The target is ribosomal-protein-alanine N-acetyltransferase from an unclassified Spiroplasma.

Target sequence: MQQYHLILEQNKIIETERLILRPITLADANNIFEYSKDIENIQFLEWGPHQTIMETENIIAQLFLNQPLGKWGLELKDTHQMIGIIDLRLDPIMPNAKMGYIVNKKYWGNGYIVEAGKVVITLAFKKMKLKWIFAECDVENTNSERAMIKMGMEYLGMLPCQITTNYGQNRNHKNYGIKNVDII

Starting binder sequence: MRRRRRRRGRRRVTRKEVRKMLKKLRKMYKERVKEVEGKPPEERAELMERFLDFLKFVFRMFLARRRFFSRF

A model of the two together, with the target as the first chain:
């Protein structure tokens, strides 16, 4: 019943080669605002660019402080710079989850999200005993697709259903997933 | 003055929306069958089982949105 929440709490800090995955706080507001105000960074997401840092602070409070479990800020070890977010959203019924992420475009092309994604997948499979992790990206979001492939995910299909953006657009998404081979 | 009741945050999923989703999922299933036709029988079975897990997940997440909204 609460085993997933306990495991997520016990693993709210995860260390990788180059990153510390940790809870997001209001101290991250400037770094989050930097990429969230940039239309190119967020062009494939459901929400529009943040207009003020106060908007970013409200989002941090509403999403990351209010429901912190399964949400990690990505901090570079060498600079202490917070560069993005990765999350794991649990299926309410089955032992599955959906993964989401965003990385500041200044840090694209360095494999950071693949590095973070792999340790989150390991946590999900080894400690939480999840069966599947799914992810999706806009059909035009090739960077995210490449990251999912590099995490070892397999292509599952494109849904004709669209996610309506704040601009009223309906968009198709490619869906990927990785199955836990250690569970029958 | 101030309204403390009824919030209309999310709409219920209609029967039409459910039928449309099921039609899309069935189409995806049929296309996947064709994509794996040339593979060995045991491999085909495993690939289709994994794909059905995915389609069930999609449908559950679709319905869960409807369930949560009906509570308000």
């Amino acid at each position: 019943m609460q085993q997933y929440h306990l495991i997520l709490e016990q693993n709210k800090i995860i260390e990788t080669e180059r990153l510390i995955l940790r809870p997001i706080t209001l101290a991250d507001a400037n770094n989050i605002f930097e990429y969230s105000k940039d239309i190119e960074n967020i062009q494939f997401l459901e929400w529009g660019p943040h207009q003020t840092i106060m908007e970013t602070e409200n989002i941090i409070a509403q999403l990351f402080l209010n429901q912190p479990l399964g949400k990690w800020g990505l901090e570079l070890k060498d600079t202490h710079q917070m560069i993005g977010i990765i999350d794991l959203r649990l299926d309410p019924i089955m032992p599955n989850a959906k993964m989401g992420y965003i990385v500041n475009k200044k840090y694209w092309g360095n494999g950071y999200i693949v590095e973070a994604g792999k340790v989150v997948i390991t946590l999900a499979f080894k400690k939480m005993k999840l069966k599947w992790i799914f992810a999706e990206c806009d059909v035009e979001n090739t960077n995210s697709e490449r990251a999912m492939i590099k995490m070892g995910m397999e292509y599952l299909g494109m849904l004709p259903c669209q996610i309506t953006t704040n601009y009223g657009q309906n968009r198709n998404h490619k869906n990927y997933g990785i199955k836990n081979v250690d569970i029958i | 003055m101030r309204r403390r009741r009824r919030r209309r945050g999310r709409r219920r999923v209609t029967r039409k929306e459910v039928r449309k989703m099921l039609k899309k999922l069935r189409k995806m299933y049929k296309e996947r069958v064709k994509e794996v036709e040339g593979k060995p029988p045991e491999e085909r079975a495993e690939l289709m089982e994994r794909f059905l897990d995915f389609l069930k997940f999609v449908f559950r997440m679709f319905l869960a949105r409807r369930r949560f909204f009906s509570r308000f």

All structures and binding changes here are computational predictions rather than measurements.

Problem: The template, meaning the best design so far, is at first the starting binder. True or false: the replacement F57D, in its second helix, changes predicted binding very little.

Solution: False; predicted binding deteriorates sharply, and the template stays. Binder F57 rests against target D91, N96, K98 and F134, whereas the aspartate variant cannot be placed reliably on the target. Removing a broad ring and bringing a negative charge near target D91 probably both hurt.

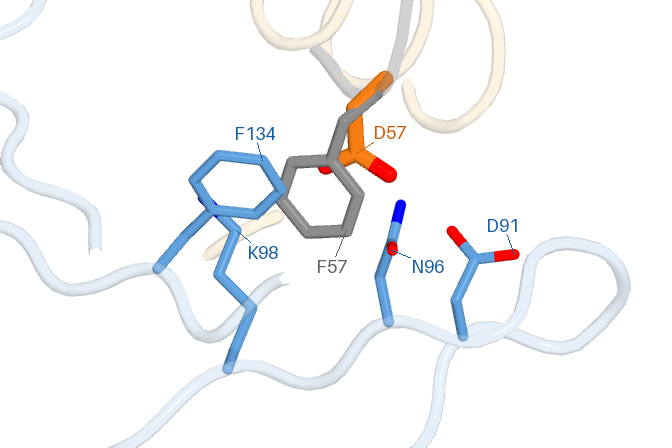
F57D beside target D91, N96, K98 and F134, with the old side chain gray, the new one orange and target residues blue. Each close-up shows one of several predicted models, with close polar atoms joined by dashes; the text counts only contacts that most of the models share.

Problem: In the computational model, does F57M tighten or loosen the complex?

Solution: It loosens the modelled complex, so F57 stays. Again, no dependable bound arrangement emerges. Nonpolar methionine costs less than aspartate, but its flexible chain seems a poor substitute for a flat ring against target K98 and F134.

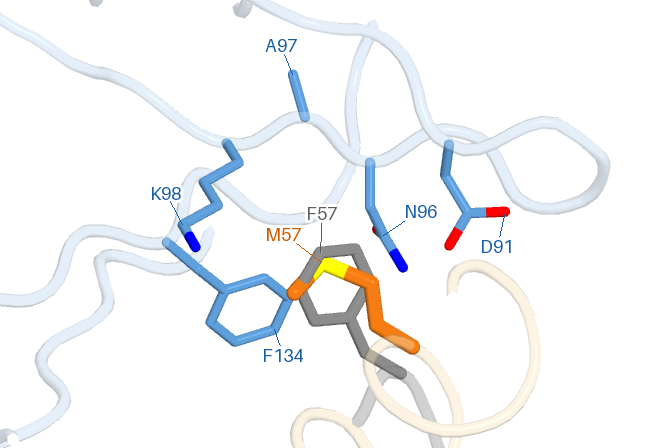
F57M with target D91, N96, A97, K98 and F134.

Problem: What does M61R, in the binder's second helix, do to predicted binding?

Solution: It weakens predicted binding and is dropped. Binder M61 only grazes target P92, and the variant's placement is uncertain, so contacts do not explain the loss. The added positive charge may be unwelcome near target K98.

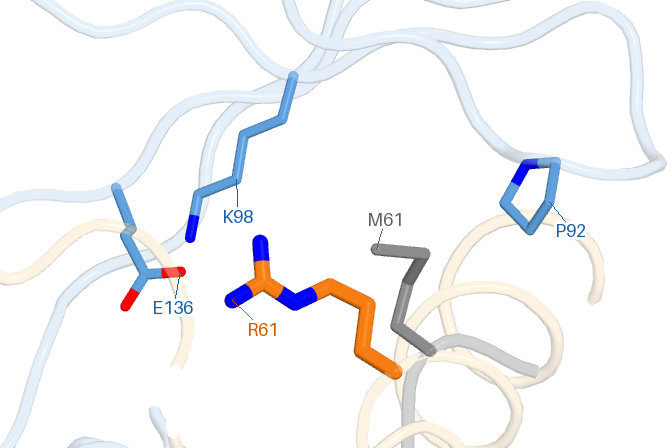
M61R with target P92, K98 and E136.

Problem: True or false: compared with the template, D53S in the second helix makes little difference to predicted binding.

Solution: False; computed binding falls steeply, and D53 is retained. This binder aspartate lies against target W132 and hydrogen-bonds to it, while the serine variant finds no convincing fit. Serine can also form hydrogen bonds, but may be too short to reach the tryptophan.

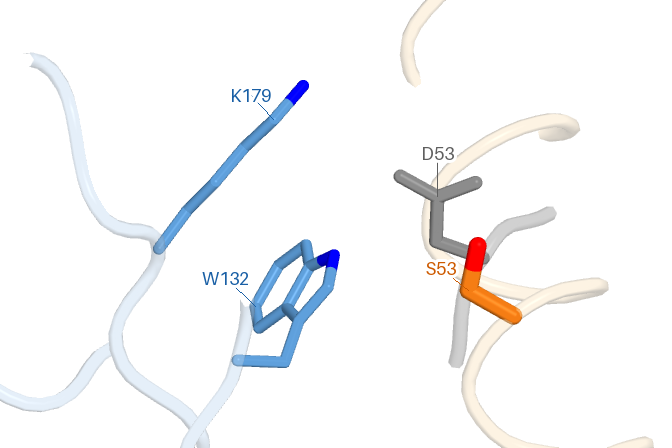
D53S with target W132 and K179.

Problem: Does V58L, in the second helix, tighten or loosen the modelled complex?

Solution: Neither; predicted binding is about the same, and the template stands. Binder V58 sits against target L159, whereas leucine only brushes target L159, Q162 and N175. Elsewhere, binder K24 gains contact with target L159 and a hydrogen bond to the backbone of target P160, perhaps offsetting the looser local fit.

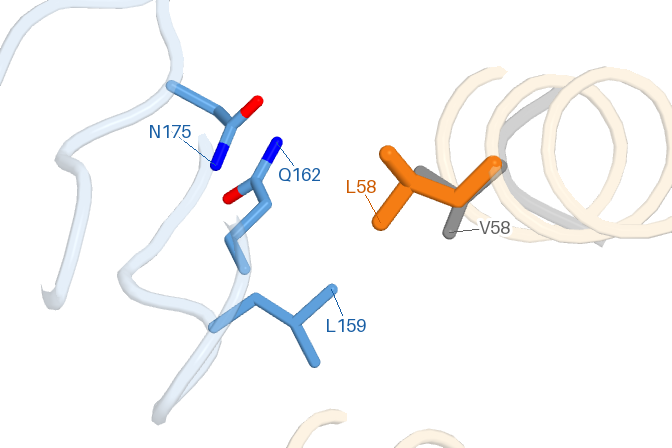
V58L with target L159, Q162 and N175.

Problem: What does V58E do to binding in the model?

Solution: It strengthens predicted binding, and this variant becomes the template. Glutamate keeps the contact with target L159 and adds a salt bridge to target K98, which apparently outweighs the nearby negative charge of target E136. Among other shifts, binder R32 gains a hydrogen bond to the backbone of target L156. Since leucine brings no benefit here, charge seems more useful than extra bulk.

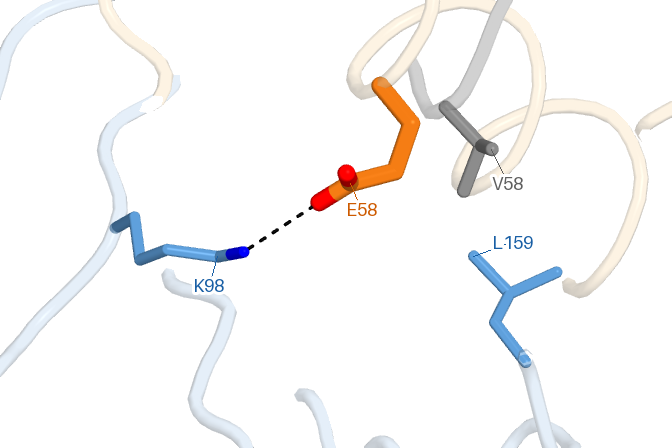
V58E with target K98 and L159.

Problem: True or false: K24G, in the binder's first helix, leaves predicted binding nearly unchanged.

Solution: False; modelled binding deteriorates, so K24 stays. The lysine lies against target P160 and hydrogen-bonds to its backbone, while glycine scarcely reaches it. Binder R32 also loses its hydrogen bond, and new contacts elsewhere apparently fail to compensate. Glycine's flexibility may additionally destabilize the helix.

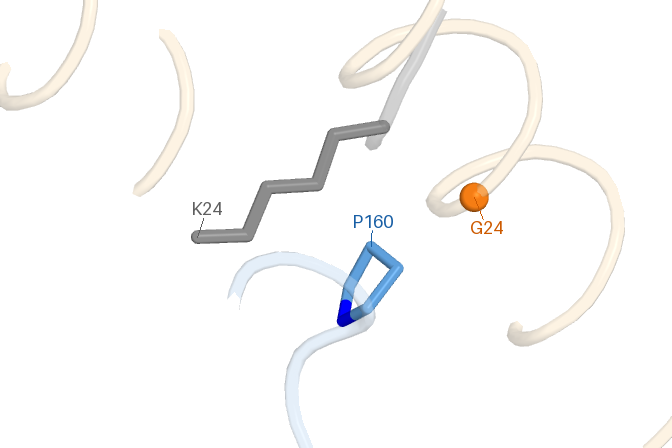
K24G with target P160.

Problem: In the model, does the second-helix replacement R60K tighten or loosen the complex?

Solution: It loosens the predicted complex greatly and is discarded. Binder R60 forms a salt bridge with target D91 and lies along target I93 and M94. With lysine, the binder has no trustworthy placement. Positive charge is preserved, so arginine's reach and flat, branched tip probably matter.

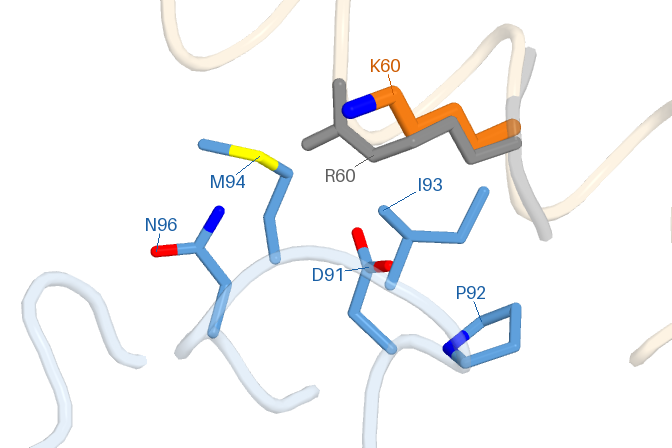
R60K with target D91, P92, I93, M94 and N96.

Problem: What do R50L, R60V and R66E together do to predicted binding?

Solution: They weaken it severely in the model, and none is kept. In the template, helical R50 and R60 form salt bridges with target E154 and D91 respectively, while loop residue R66 hydrogen-bonds to the backbone of target L90. The new side chains cannot reproduce these interactions, and the variant's position on the target is unresolved. No single replacement can be assigned the blame.

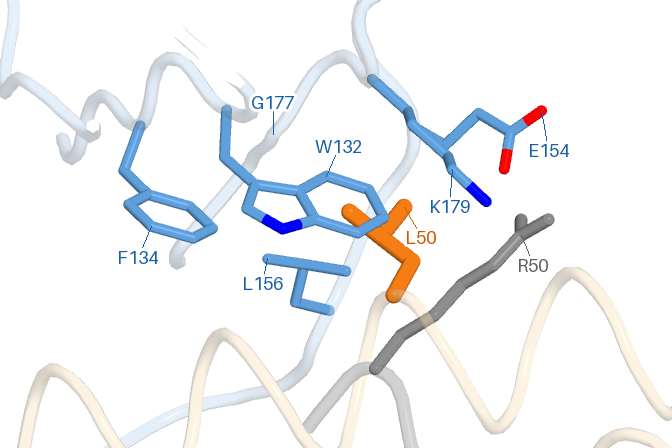
R50L with target W132, F134, E154, L156 and K179.

Problem: True or false: F69R, in the loop that ends the binder, changes predicted binding very little.

Solution: False; predicted binding improves, and F69R joins the template. Binder F69 lies against target E46 and E136, whereas arginine contacts target I163. A positive side chain plausibly suits these acidic surroundings better, although this variant shows no salt bridge from R69 to confirm that.

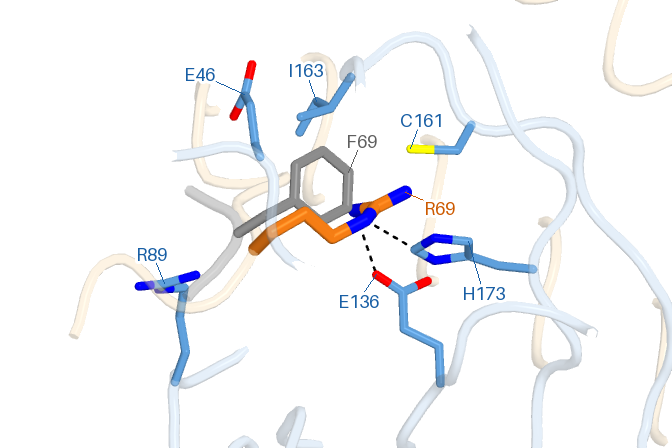
F69R with target E46, R89, E136, I163 and H173.

Problem: Does the neighboring replacement F68S tighten or loosen the computed complex?

Solution: It tightens the computed complex and is carried forward. Binder F68 leans on target R89 and makes a backbone hydrogen bond with it, while serine only skims target R89, K98 and E136. The contacts do not explain the gain, though a small polar residue may be easier to accommodate among these charges.

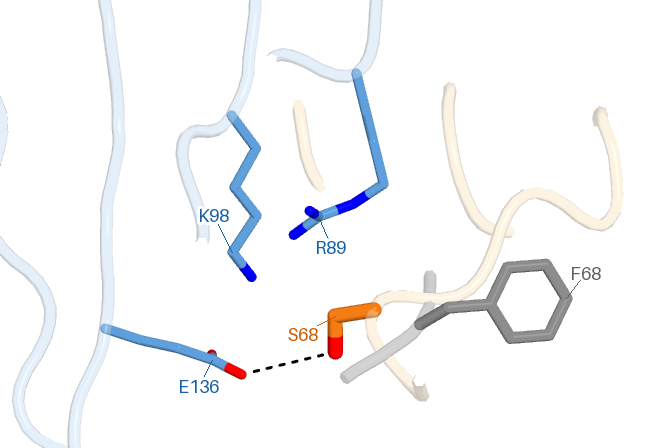
F68S with target R89, K98 and E136.

Problem: What does F54Y, in the second helix, do to predicted binding?

Solution: Nothing notable; predicted binding holds steady, and the template is unchanged. Binder F54 nestles among target F134, L156, L159 and N175. Tyrosine adds hydrogen bonds to target K98 and N175 but loses target L159, and binder F57 loses target N96. The new bonds may merely repay these losses and the cost of taking a hydroxyl out of water.

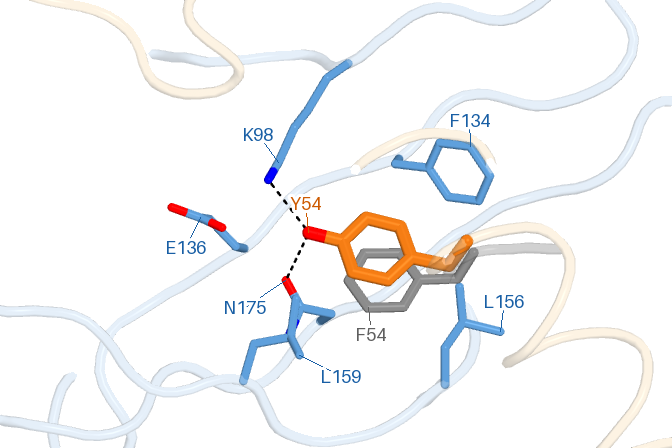
F54Y with target K98, F134, L156, L159 and N175.

Problem: True or false: the K24Y variant is expected to bind much as the template does.

Solution: False; expected binding deteriorates, and the variant is set aside. Tyrosine preserves both the contact with target P160 and the hydrogen bond to its backbone. However, binder positions 24 and 58 both lose contact with target L159, which may account for the decline.

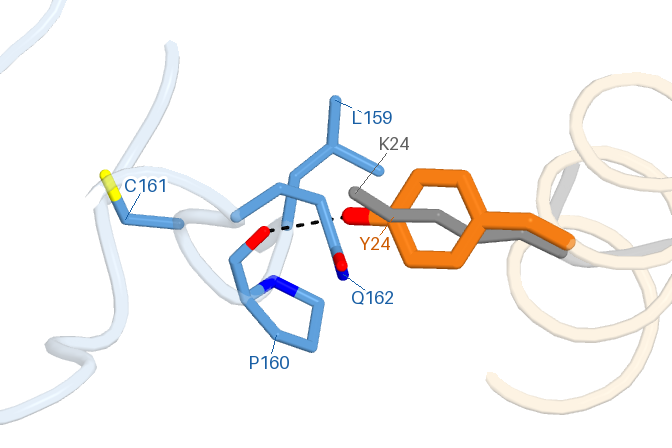
K24Y with target L159, P160, C161 and Q162.

Problem: In the model, does R50T tighten or loosen the complex?

Solution: It loosens the modelled complex markedly, so R50 remains. Threonine still touches target W132 but, being short and neutral, cannot keep the salt bridge to target E154. Binder K24 also loses its hold on target L159 and P160, suggesting that the salt bridge helps position both helices.

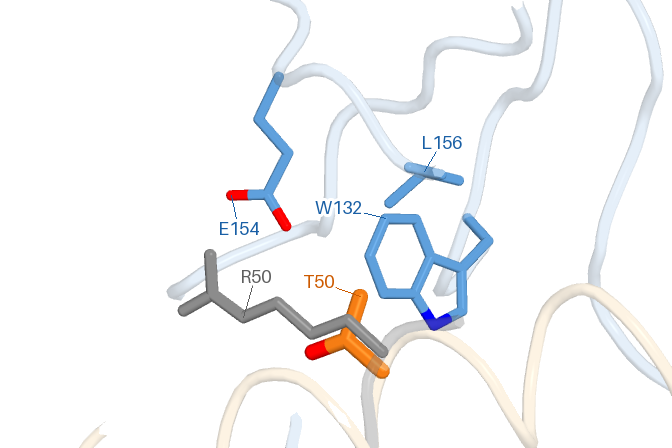
R50T with target W132, E154 and L156.

Problem: What does R60Q do to computed binding?

Solution: It weakens computed binding and is not adopted. Binder R60 lies across the target stretch from D91 to M94, whereas glutamine makes only glancing contact and forfeits the salt bridge to D91. A new hydrogen bond between binder E35 and target Y155 apparently cannot compensate. Together with R60K, this suggests that the site needs both arginine's charge and its shape.

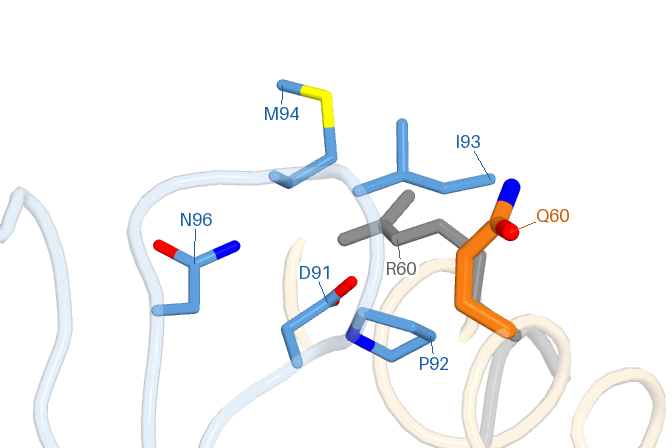
R60Q with target D91, P92, I93, M94 and N96.

Problem: True or false: combining E58F, R71Y and F72R has little effect on predicted binding.

Solution: False; predicted binding deteriorates greatly, and the template stays. Binder F58 touches target L159 but lacks the salt bridge to target K98. Binder R72 trades phenylalanine's contacts with target F64, I85, D87 and I102 for a backbone hydrogen bond with target H50. Binder Y71 leaves target L63 for F64 and D87, hydrogen-bonding to the latter. The lost salt bridge and nonpolar packing are plausible causes, but their effects cannot be separated.

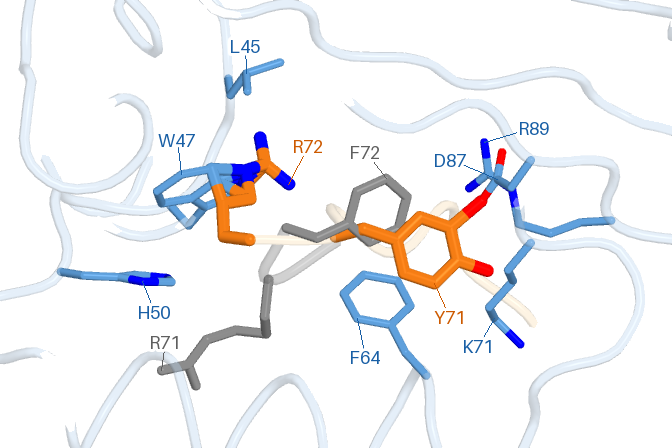
F72R and R71Y with target L45, W47, H50, F64 and D87.

Problem: Do M28V, S70R and R71S together tighten or loosen the modelled complex?

Solution: Neither; modelled binding is essentially unchanged, and none is kept. In the first helix, binder V28 touches target L159 and P160, as methionine does. In the loop, binder S70 has no consistent partner, while arginine reaches target G100 and Y101 and hydrogen-bonds to the latter's backbone. Binder S71 retains only faint contact with target L63 and brushes W47. Gains and losses may cancel.

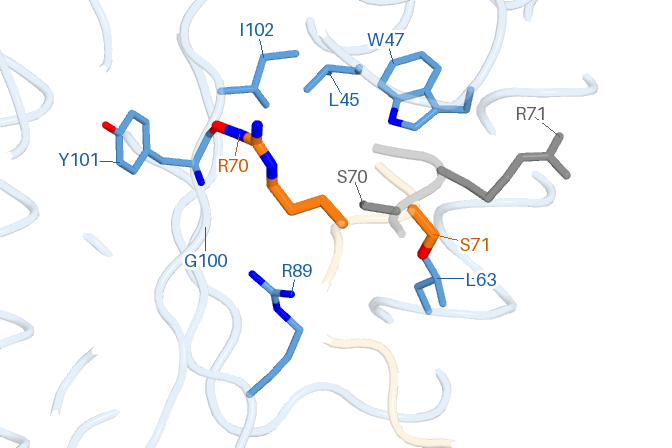
S70R and R71S with target W47, L63, G100 and Y101.

Problem: What do F54L, R67P and R71P together do to predicted binding?

Solution: They strengthen predicted binding, and all three enter the template. Each position keeps its partners: binder L54 meets target F134, L156, L159 and N175, binder P67 grazes target R89, and binder P71 rests on target L63. Binder F51 gains target L159, while binder K24 loses its contacts. These shifts do not clearly explain the improvement. The prolines may stiffen the loop, but no replacement can be credited alone.

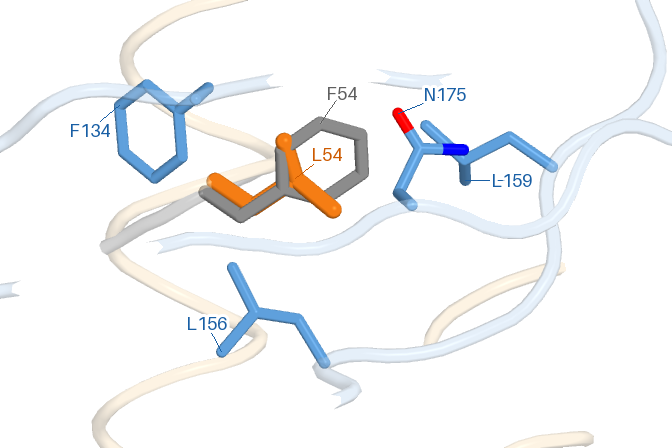
F54L with target F134, L156, L159 and N175.

This last variant is the best overall, and is predicted to bind far better than the starting binder, with a confidently modelled interface. It carries F54L, V58E, R67P, F68S, F69R and R71P.

Final binder sequence: MRRRRRRRGRRRVTRKEVRKMLKKLRKMYKERVKEVEGKPPEERAELMERFLDLLKFEFRMFLARRPSRSPF

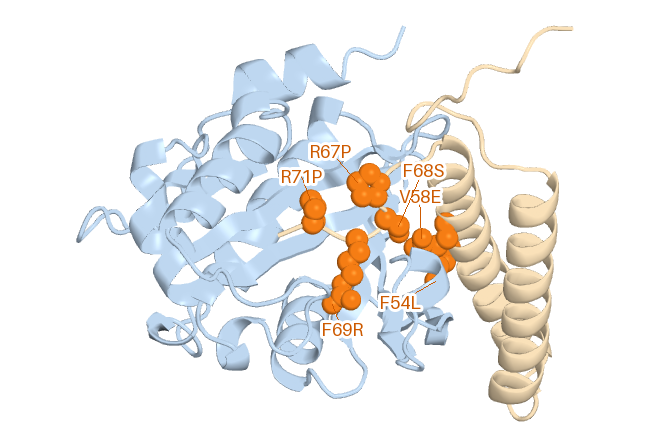
The final complex, with the target pale blue, the binder pale orange and side chains that differ from the start as orange spheres.

The predictions favor a binder whose second helix surrounds nonpolar packing with matched polar partners. Binder position 57 favors phenylalanine against target K98 and F134, while position 54 accommodates phenylalanine, tyrosine or, in the combination tested, leucine. Around them, binder R50 pairs with target E154, binder D53 with target W132, binder E58 with target K98, and binder R60 with target D91. The first helix adds nonpolar contacts from M21, L25 and M28 to the target patch of L159, P160 and I163.

In the binder's terminal loop, the predictions favor a small polar residue at 68 and arginine at 69, which in the final model forms salt bridges with target E46 and E136. Prolines fit at binder positions 67 and 71, and binder F72 covers a largely nonpolar patch including target L63, F64, I85 and I102. The model argues against removing the binder's ring at 57, shortening its polar side chains at 50, 53 or 60, and placing arginine at 61 or glycine or tyrosine at 24.